The sulfur relay protein TusB/DsrH from Marinomonas poses a problem of mixed chemistry. Acidic helices, a strand arginine, exposed backbone and hydrophobic side chains share one surface, and a binder must compensate for the water it strips from each polar group.

Target sequence: MTLHQINQLSYSNDTESLWQQSLKQGDAVLLIEEAILRLTQVHSTHMTSLEEKHIRLYYLQRDAEAYGIEPSLGQALSDTEWVELTFSAPSHISW

Starting nanobody: QVQLVESGGGMVQPGGSLRLSCAASGFTFEDYYMSWVRRAPGKGPEWVSDISPKRDYTYYADSVKGRFTISRDNAKNTLYLQMNSLKPEDTALYYCVKFVLVDNYGGASWGQGTQVTVSS

Structure prediction before any mutation:
Amino acid sequence: MTLHQINQLSYSNDTESLWQQSLKQGDAVLLIEEAILRLTQVHSTHMTSLEEKHIRLYYLQRDAEAYGIEPSLGQALSDTEWVELTFSAPSHISW
Amino acid sequence: QVQLVESGGGMVQPGGSLRLSCAASGFTFEDYYMSWVRRAPGKGPEWVSDISPKRDYTYYADSVKGRFTISRDNAKNTLYLQMNSLKPEDTALYYCVKFVLVDNYGGASWGQGTQVTVSS
């Protein structure tokens, strides 16, 4: 199980392909910074399909507040929960 | 304070059914992934099922697919596990978990567990 931290709404085509192809069932995706915008209605189709396939979705609550969005999927993390998640993950990749 | 209280365990014969409940308090229940995890005698924790926040997507270990059903009632802050066609290998202490990661339970909140025993 790997935690994939995503911090951009869109990476280069090669990087987008790579991080998405590296996902395995049971992995988690954590959206921070600009990536929180992936949870808006305009962008959320891909994120919905990941959760359906048992990819857990997390996002930082402070970033959702900063962008003024209230996501309709995924689990919000406090700063404390973010630290706990990152220390408890057996493997993680920041993209 | 996060509290998770499991109930509904008991002794049943193979092929029987049980419904487990977990009463949750101390957090915004509907906003969290919730899980059932079991621990058989002499074994480590085994993930059984997850349910997602908000959209209630459900996921099952291969060993229980088609036999167990996870559900939640957010109005009652209660998680459920309907267990059908029970087998001796389902014998375990079943825990409700406020879950952070699959197969890594650091930072997770646990209930006290409810015992399920399947034997003839």

Numbering runs sequentially along each chain, without an antibody scheme. All structures here are computed, so every effect on binding is a prediction rather than a measurement. Each trial alters the template, the best design so far, and is compared with it. Substituted residues belong to the binder, and the partners they contact belong to the target.

## Trial 1

Problem: Binder Y33 hydrogen-bonds to target E51, L57 and Q75 and lies against R56 and Y58, while binder D50 pairs with H54 and R56. What does Y33W/D50Q do?

Solution: It is predicted to be severely damaging, and the template stays. No reliable pose emerges, so crowding by tryptophan and loss of the salt bridge to R56 are only possible explanations.

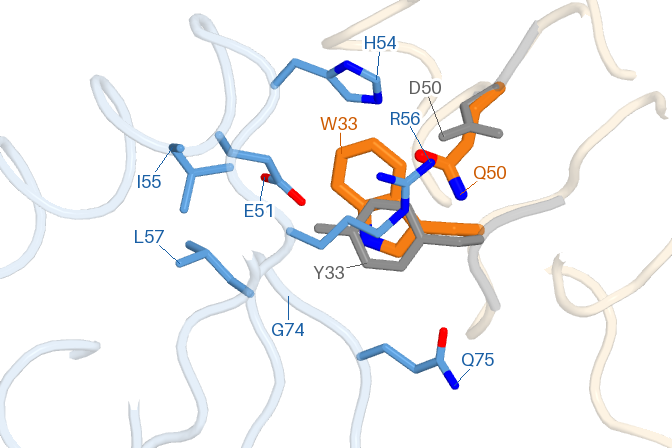
Y33W/D50Q is overlaid on the template's pose near target E51, H54 and R56, with old side chains gray, new ones orange and target residues blue. Only one of the repeated predictions is pictured each time, with dashes for its possible hydrogen bonds; the text follows the consensus of the predictions, so the two can differ.

## Trial 2

Problem: Binder F29 has no steady partner; V100 touches target L85 and bonds to Y58 through its backbone. How does F29V/V100L fare?

Solution: The pair is predicted to boost binding and becomes the template. L100 keeps both contacts and also reaches E84, while binder S35 and F99 gain hydrogen bonds to target R56. The longer leucine probably fits the helix surface better, though F29V may contribute.

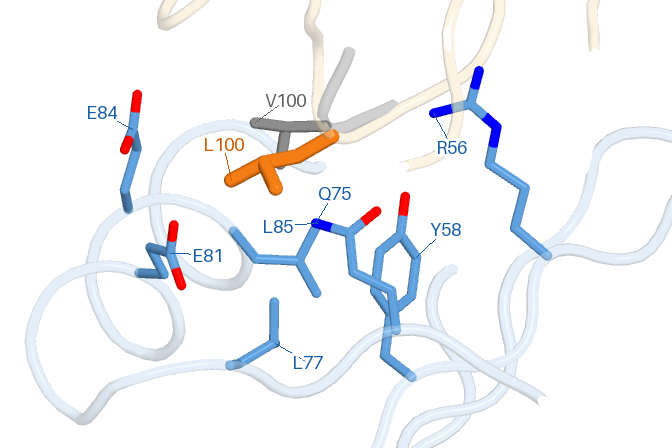
V100L is shown with target Y58, E84 and L85.

## Trial 3

Problem: Binder Y33 spans target E51, R56, L57, Y58 and Q75; binder Y59 bonds to the E51 backbone and rests against H54. What follows from Y33E/Y59Q?

Solution: Predicted binding diminishes sharply, so the template is kept. The variant cannot be placed with confidence. Removing two aromatic rings and putting an acid near E51 could both be costly.

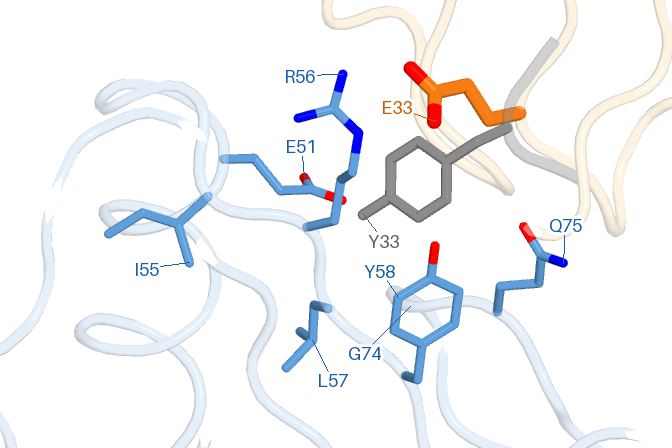
Y33E appears near target E51, R56 and Y58.

## Trial 4

Problem: Binder Y59 contacts target E51 and H54, L100 lies against E84 and L85, and V102 touches H54 and R56. What is the effect of Y59R/L100I/V102Q?

Solution: The set is predicted to be very damaging and is dropped. R59 still touches H54 but brings its positive charge near target R56. I100 trades E84 and L85 for E81, and Q102 meets only R56. Repulsion and poorer hydrophobic fit are plausible causes.

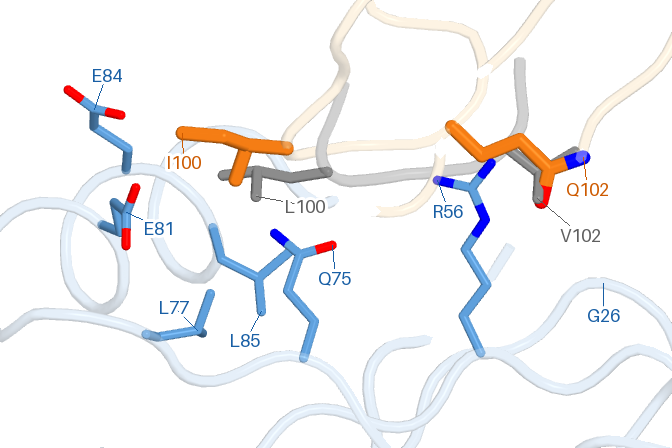
L100I/V102Q is drawn with target R56, E81, E84 and L85.

## Trial 5

Problem: In CDR2, P53 sits against target G74 and Q75, and binder Y59 against E51 and H54. How does P53T/Y59N compare?

Solution: It is predicted to diminish binding, leaving the template in place. T53 adds a bond to the G74 backbone, but N59 loses E51, and binder K54 loses its bonds to target Y59 and P71. Proline's rigidity may help position the neighboring lysine.

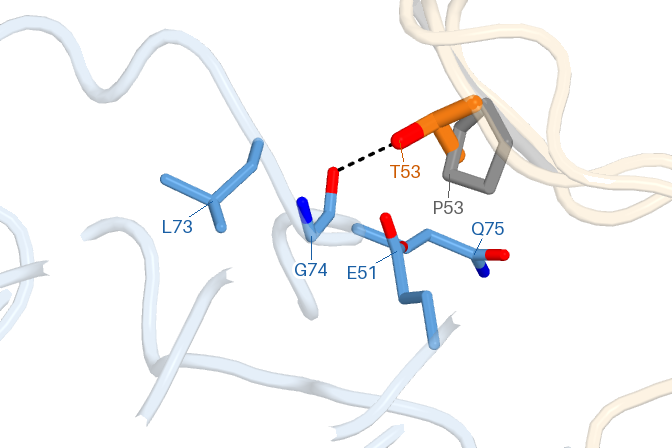
P53T is shown beside target G74 and Q75.

## Trial 6

Problem: Neither E30 in CDR1 nor D56 in CDR2 steadily touches the target. Does E30R/D56G matter?

Solution: The pair is predicted to be advantageous and is carried forward. Neither new residue makes a steady contact, although binder R55 gains a hydrogen bond to target T48. Direct contacts do not explain the result; glycine may ease the loop's turn, or less negative charge may suit this acidic site.

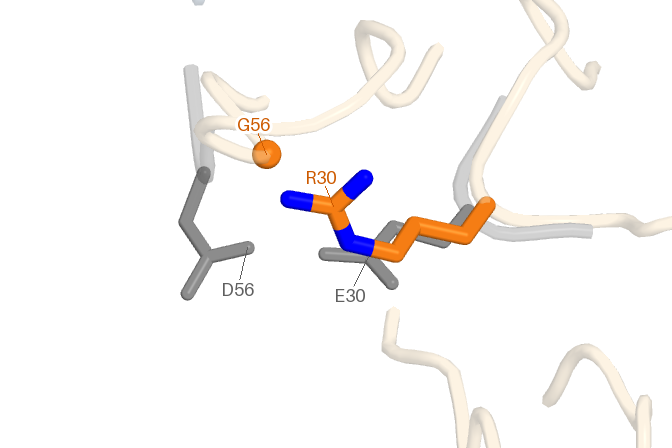
E30R/D56G is shown with no target residue near enough to draw.

## Trial 7

Problem: Y32 in CDR1 leans on target Q75, while F99 and V102 in CDR3 lie against target R56. What does Y32R/F99A/V102T bring?

Solution: A boost in binding is predicted, and this variant becomes the template. R32 keeps Q75 and forms a salt bridge with E81. A99 bonds to R56 through its backbone, and T102 only grazes that arginine. The new charge pair is a likely contributor, but no substitution is tested alone.

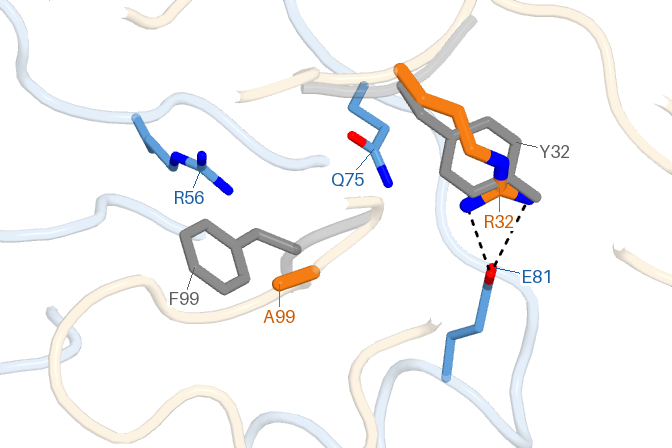
Y32R/F99A appears with target R56, Q75 and E81.

## Trial 8

Problem: In CDR3, L101 nestles among target M1, L85, S88 and A89, and G107 just brushes E84. What happens with L101P/G107N?

Solution: The change is predicted to be damaging and is not kept. P101 touches M1, A28, Y58 and L85, while N107 has no steady partner. Binder A99 and L100 lose backbone bonds to target R56 and Y58, respectively, suggesting that proline distorts this stretch.

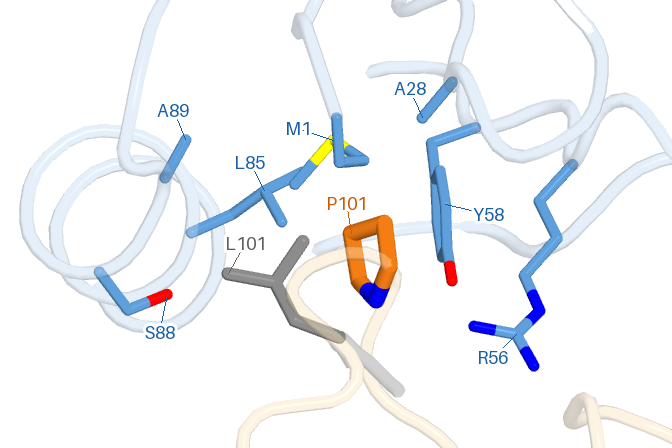
L101P is drawn among target M1, A28, Y58 and L85.

## Trial 9

Problem: Binder K54 bonds to target Y59 and the backbones of P71 and G74. Binder Y57 covers E51 and bonds to E52, and binder Y59 meets E51 and H54. How does K54N/Y57R/Y59K fare?

Solution: It is predicted to diminish binding greatly; the template stands. N54 reaches only S72, R57 touches both glutamates without a salt bridge, and K59 bonds to the E52 backbone. Added positive charge apparently cannot replace the lysine's network and the two rings.

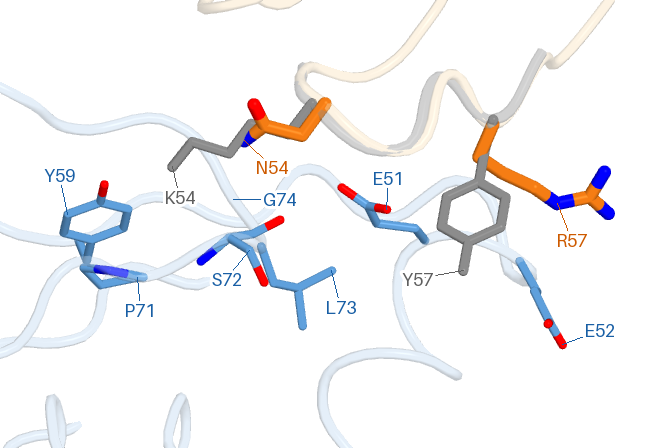
K54N/Y57R is shown with target E51, E52, Y59 and S72.

## Trial 10

Problem: Binder Y57 covers target E51 and E52, D103 touches M1, and L100 bonds to R56 and Y58 while resting on E84 and L85. What does Y57G/L100K/D103V do?

Solution: Heavy damage to binding is predicted, so the template remains. G57 scarcely reaches E51, K100 only skims R56, and V103 has no lasting contact. Losing packing in two loops at once probably explains the drop.

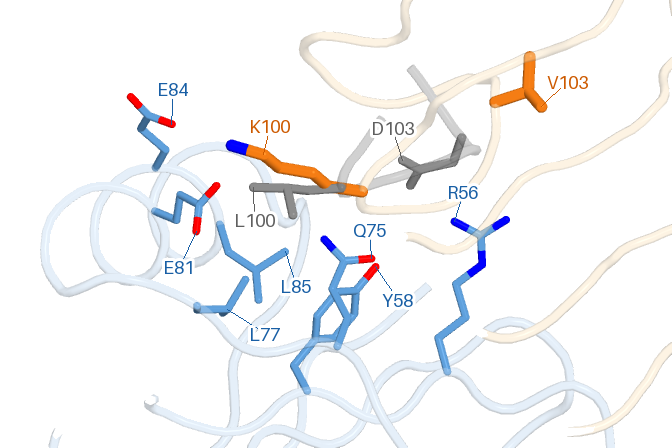
L100K/D103V appears near target R56, Y58 and L85.

## Trial 11

Problem: Binder Y59 meets target H54 and the E51 backbone; L101 touches M1, L85, S88 and A89. What comes of Y59H/L101I?

Solution: The pair is predicted to be tolerated, with no clear change, and is not adopted. H59 stays against H54 and bonds to the E52 and H54 backbones, while I101 retains M1 and S88. Keeping a polar ring and a hydrophobic side chain seems sufficient.

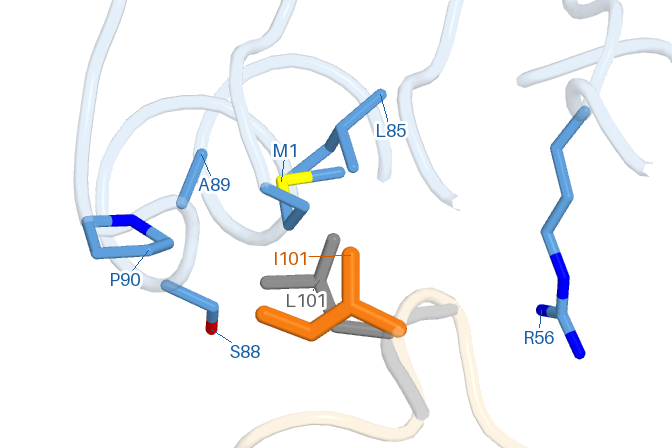
L101I is drawn with target M1, L85, S88 and A89.

## Trial 12

Problem: Binder D50 bonds to target H54 and forms a salt bridge with R56; Y57 lies across E51 and E52. How does D50T/Y57H compare?

Solution: It is predicted to be highly damaging and is set aside. The pose shifts, T50 has no steady partner, and H57 hardly reaches the glutamates. Framework W47 also leaves target H54. The charge pair and the larger ring may together hold the binder's orientation.

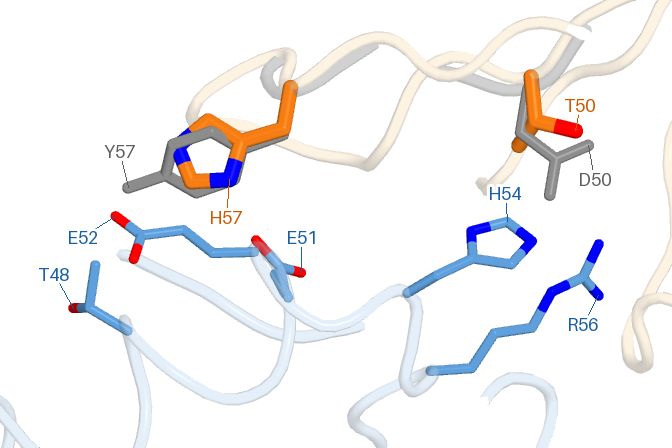
D50T/Y57H is shown near target E51, E52, H54 and R56.

## Trial 13

Problem: Binder P53 rests on target G74 and Q75, while K54 bonds to target Y59, P71 and G74. What is the effect of P53N/K54L?

Solution: Binding is predicted to diminish steeply, and the template is unchanged. N53 bonds to the G74 backbone, but L54 merely touches S72. A leucine side chain cannot donate hydrogen bonds, which probably leaves the target loop's carbonyls poorly served.

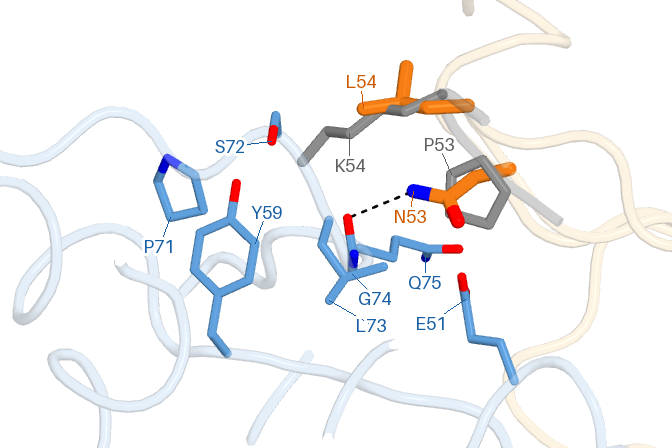
P53N/K54L appears beside target Y59, P71, S72 and G74.

## Trial 14

Problem: The same binder residues, P53 and K54, face the target stretch from P71 to Q75. What if P53R/K54M moves the positive charge one position earlier?

Solution: This too is predicted to be strongly damaging and is discarded. R53 takes over the P71 and G74 backbone bonds but not the bond to target Y59, and M54 only grazes S72. The placement of the donor, or proline's shaping of the loop, seems to matter beyond charge.

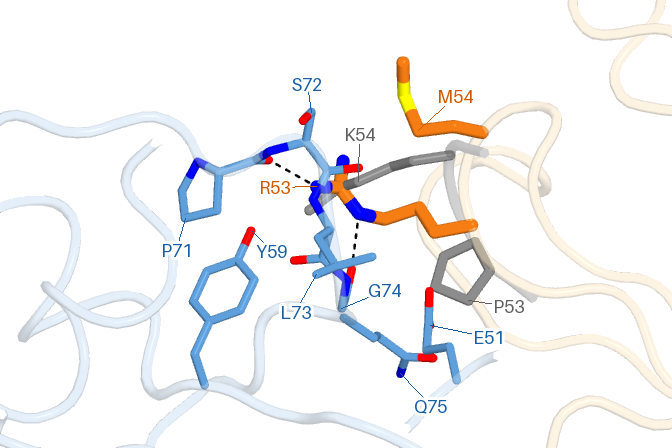
P53R/K54M is drawn with target Y59, P71, S72 and G74.

## Trial 15

Problem: Binder S52 touches target E51, and L101 contacts M1, L85, S88 and A89. What follows from S52N/L101V?

Solution: The prediction is that both together are tolerated, with binding about level, so the template stays. N52 bonds to E51, and V101 keeps M1 and S88. Binder R55 gains salt bridges to E51 and E52, while binder Y33 loses E51. Gains and losses may cancel.

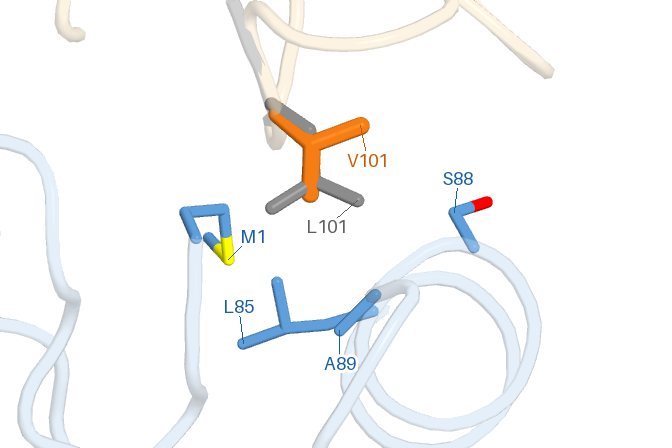
L101V is shown among target M1, L85, S88 and A89.

## Trial 16

Problem: Binder S52 lies against target E51, and the A99 backbone bonds to R56. How does S52T/A99Y fare?

Solution: It is predicted to diminish binding markedly and is not retained. T52 still touches E51, and Y99 both bonds to and lies against R56, yet binder Y33 loses E51 and binder R55 loses a bond to S72. Earlier templates accommodate F99, so bulk alone is a doubtful explanation; the added hydroxyl or threonine's branch may disturb neighbors.

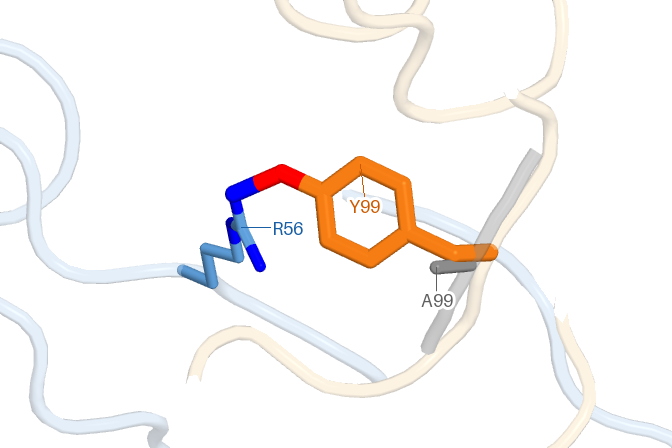
A99Y appears beside target R56.

## What the target favors

The best design is the template from trial 7, carrying F29V/E30R/Y32R/D56G/F99A/V100L/V102T. It has a confidently modeled interface and is predicted to bind far better than the start.

Final sequence: QVQLVESGGGMVQPGGSLRLSCAASGFTVRDRYMSWVRRAPGKGPEWVSDISPKRGYTYYADSVKGRFTISRDNAKNTLYLQMNSLKPEDTALYYCVKALLTDNYGGASWGQGTQVTVSS

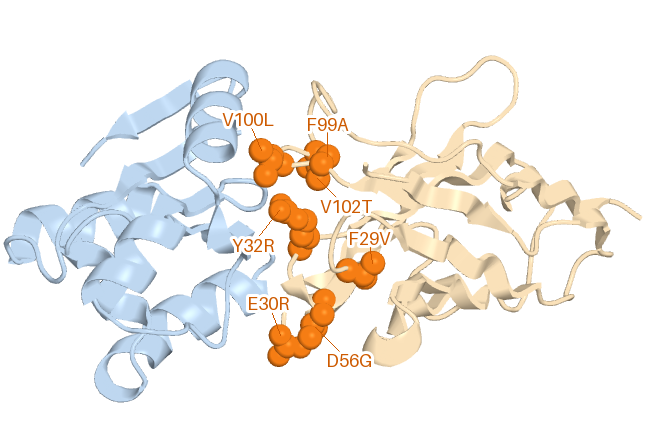
The whole final complex shows the target in pale blue and the binder in pale orange, with side chains that differ from the start as orange spheres.

The predictions favor a binder with tyrosine at 33 against the target strand, aspartate at 50 paired with target R56, and tyrosine at 57 over E51 and E52. They also favor P53 and K54 facing the target loop's backbone, leucine at 100 against L85, and arginine at 32 near E81. Because substitutions come in groups, these individual roles are inferences.

Binder position 59 appears to accept either tyrosine or histidine, and 101 accepts leucine, isoleucine or valine. The predictions argue against proline within the hydrogen-bonded CDR3 stretch, positive charge at binder 59 or 100 near target R56, hydrophobic replacements for K54, and stripping the rings from binder 33 and 57.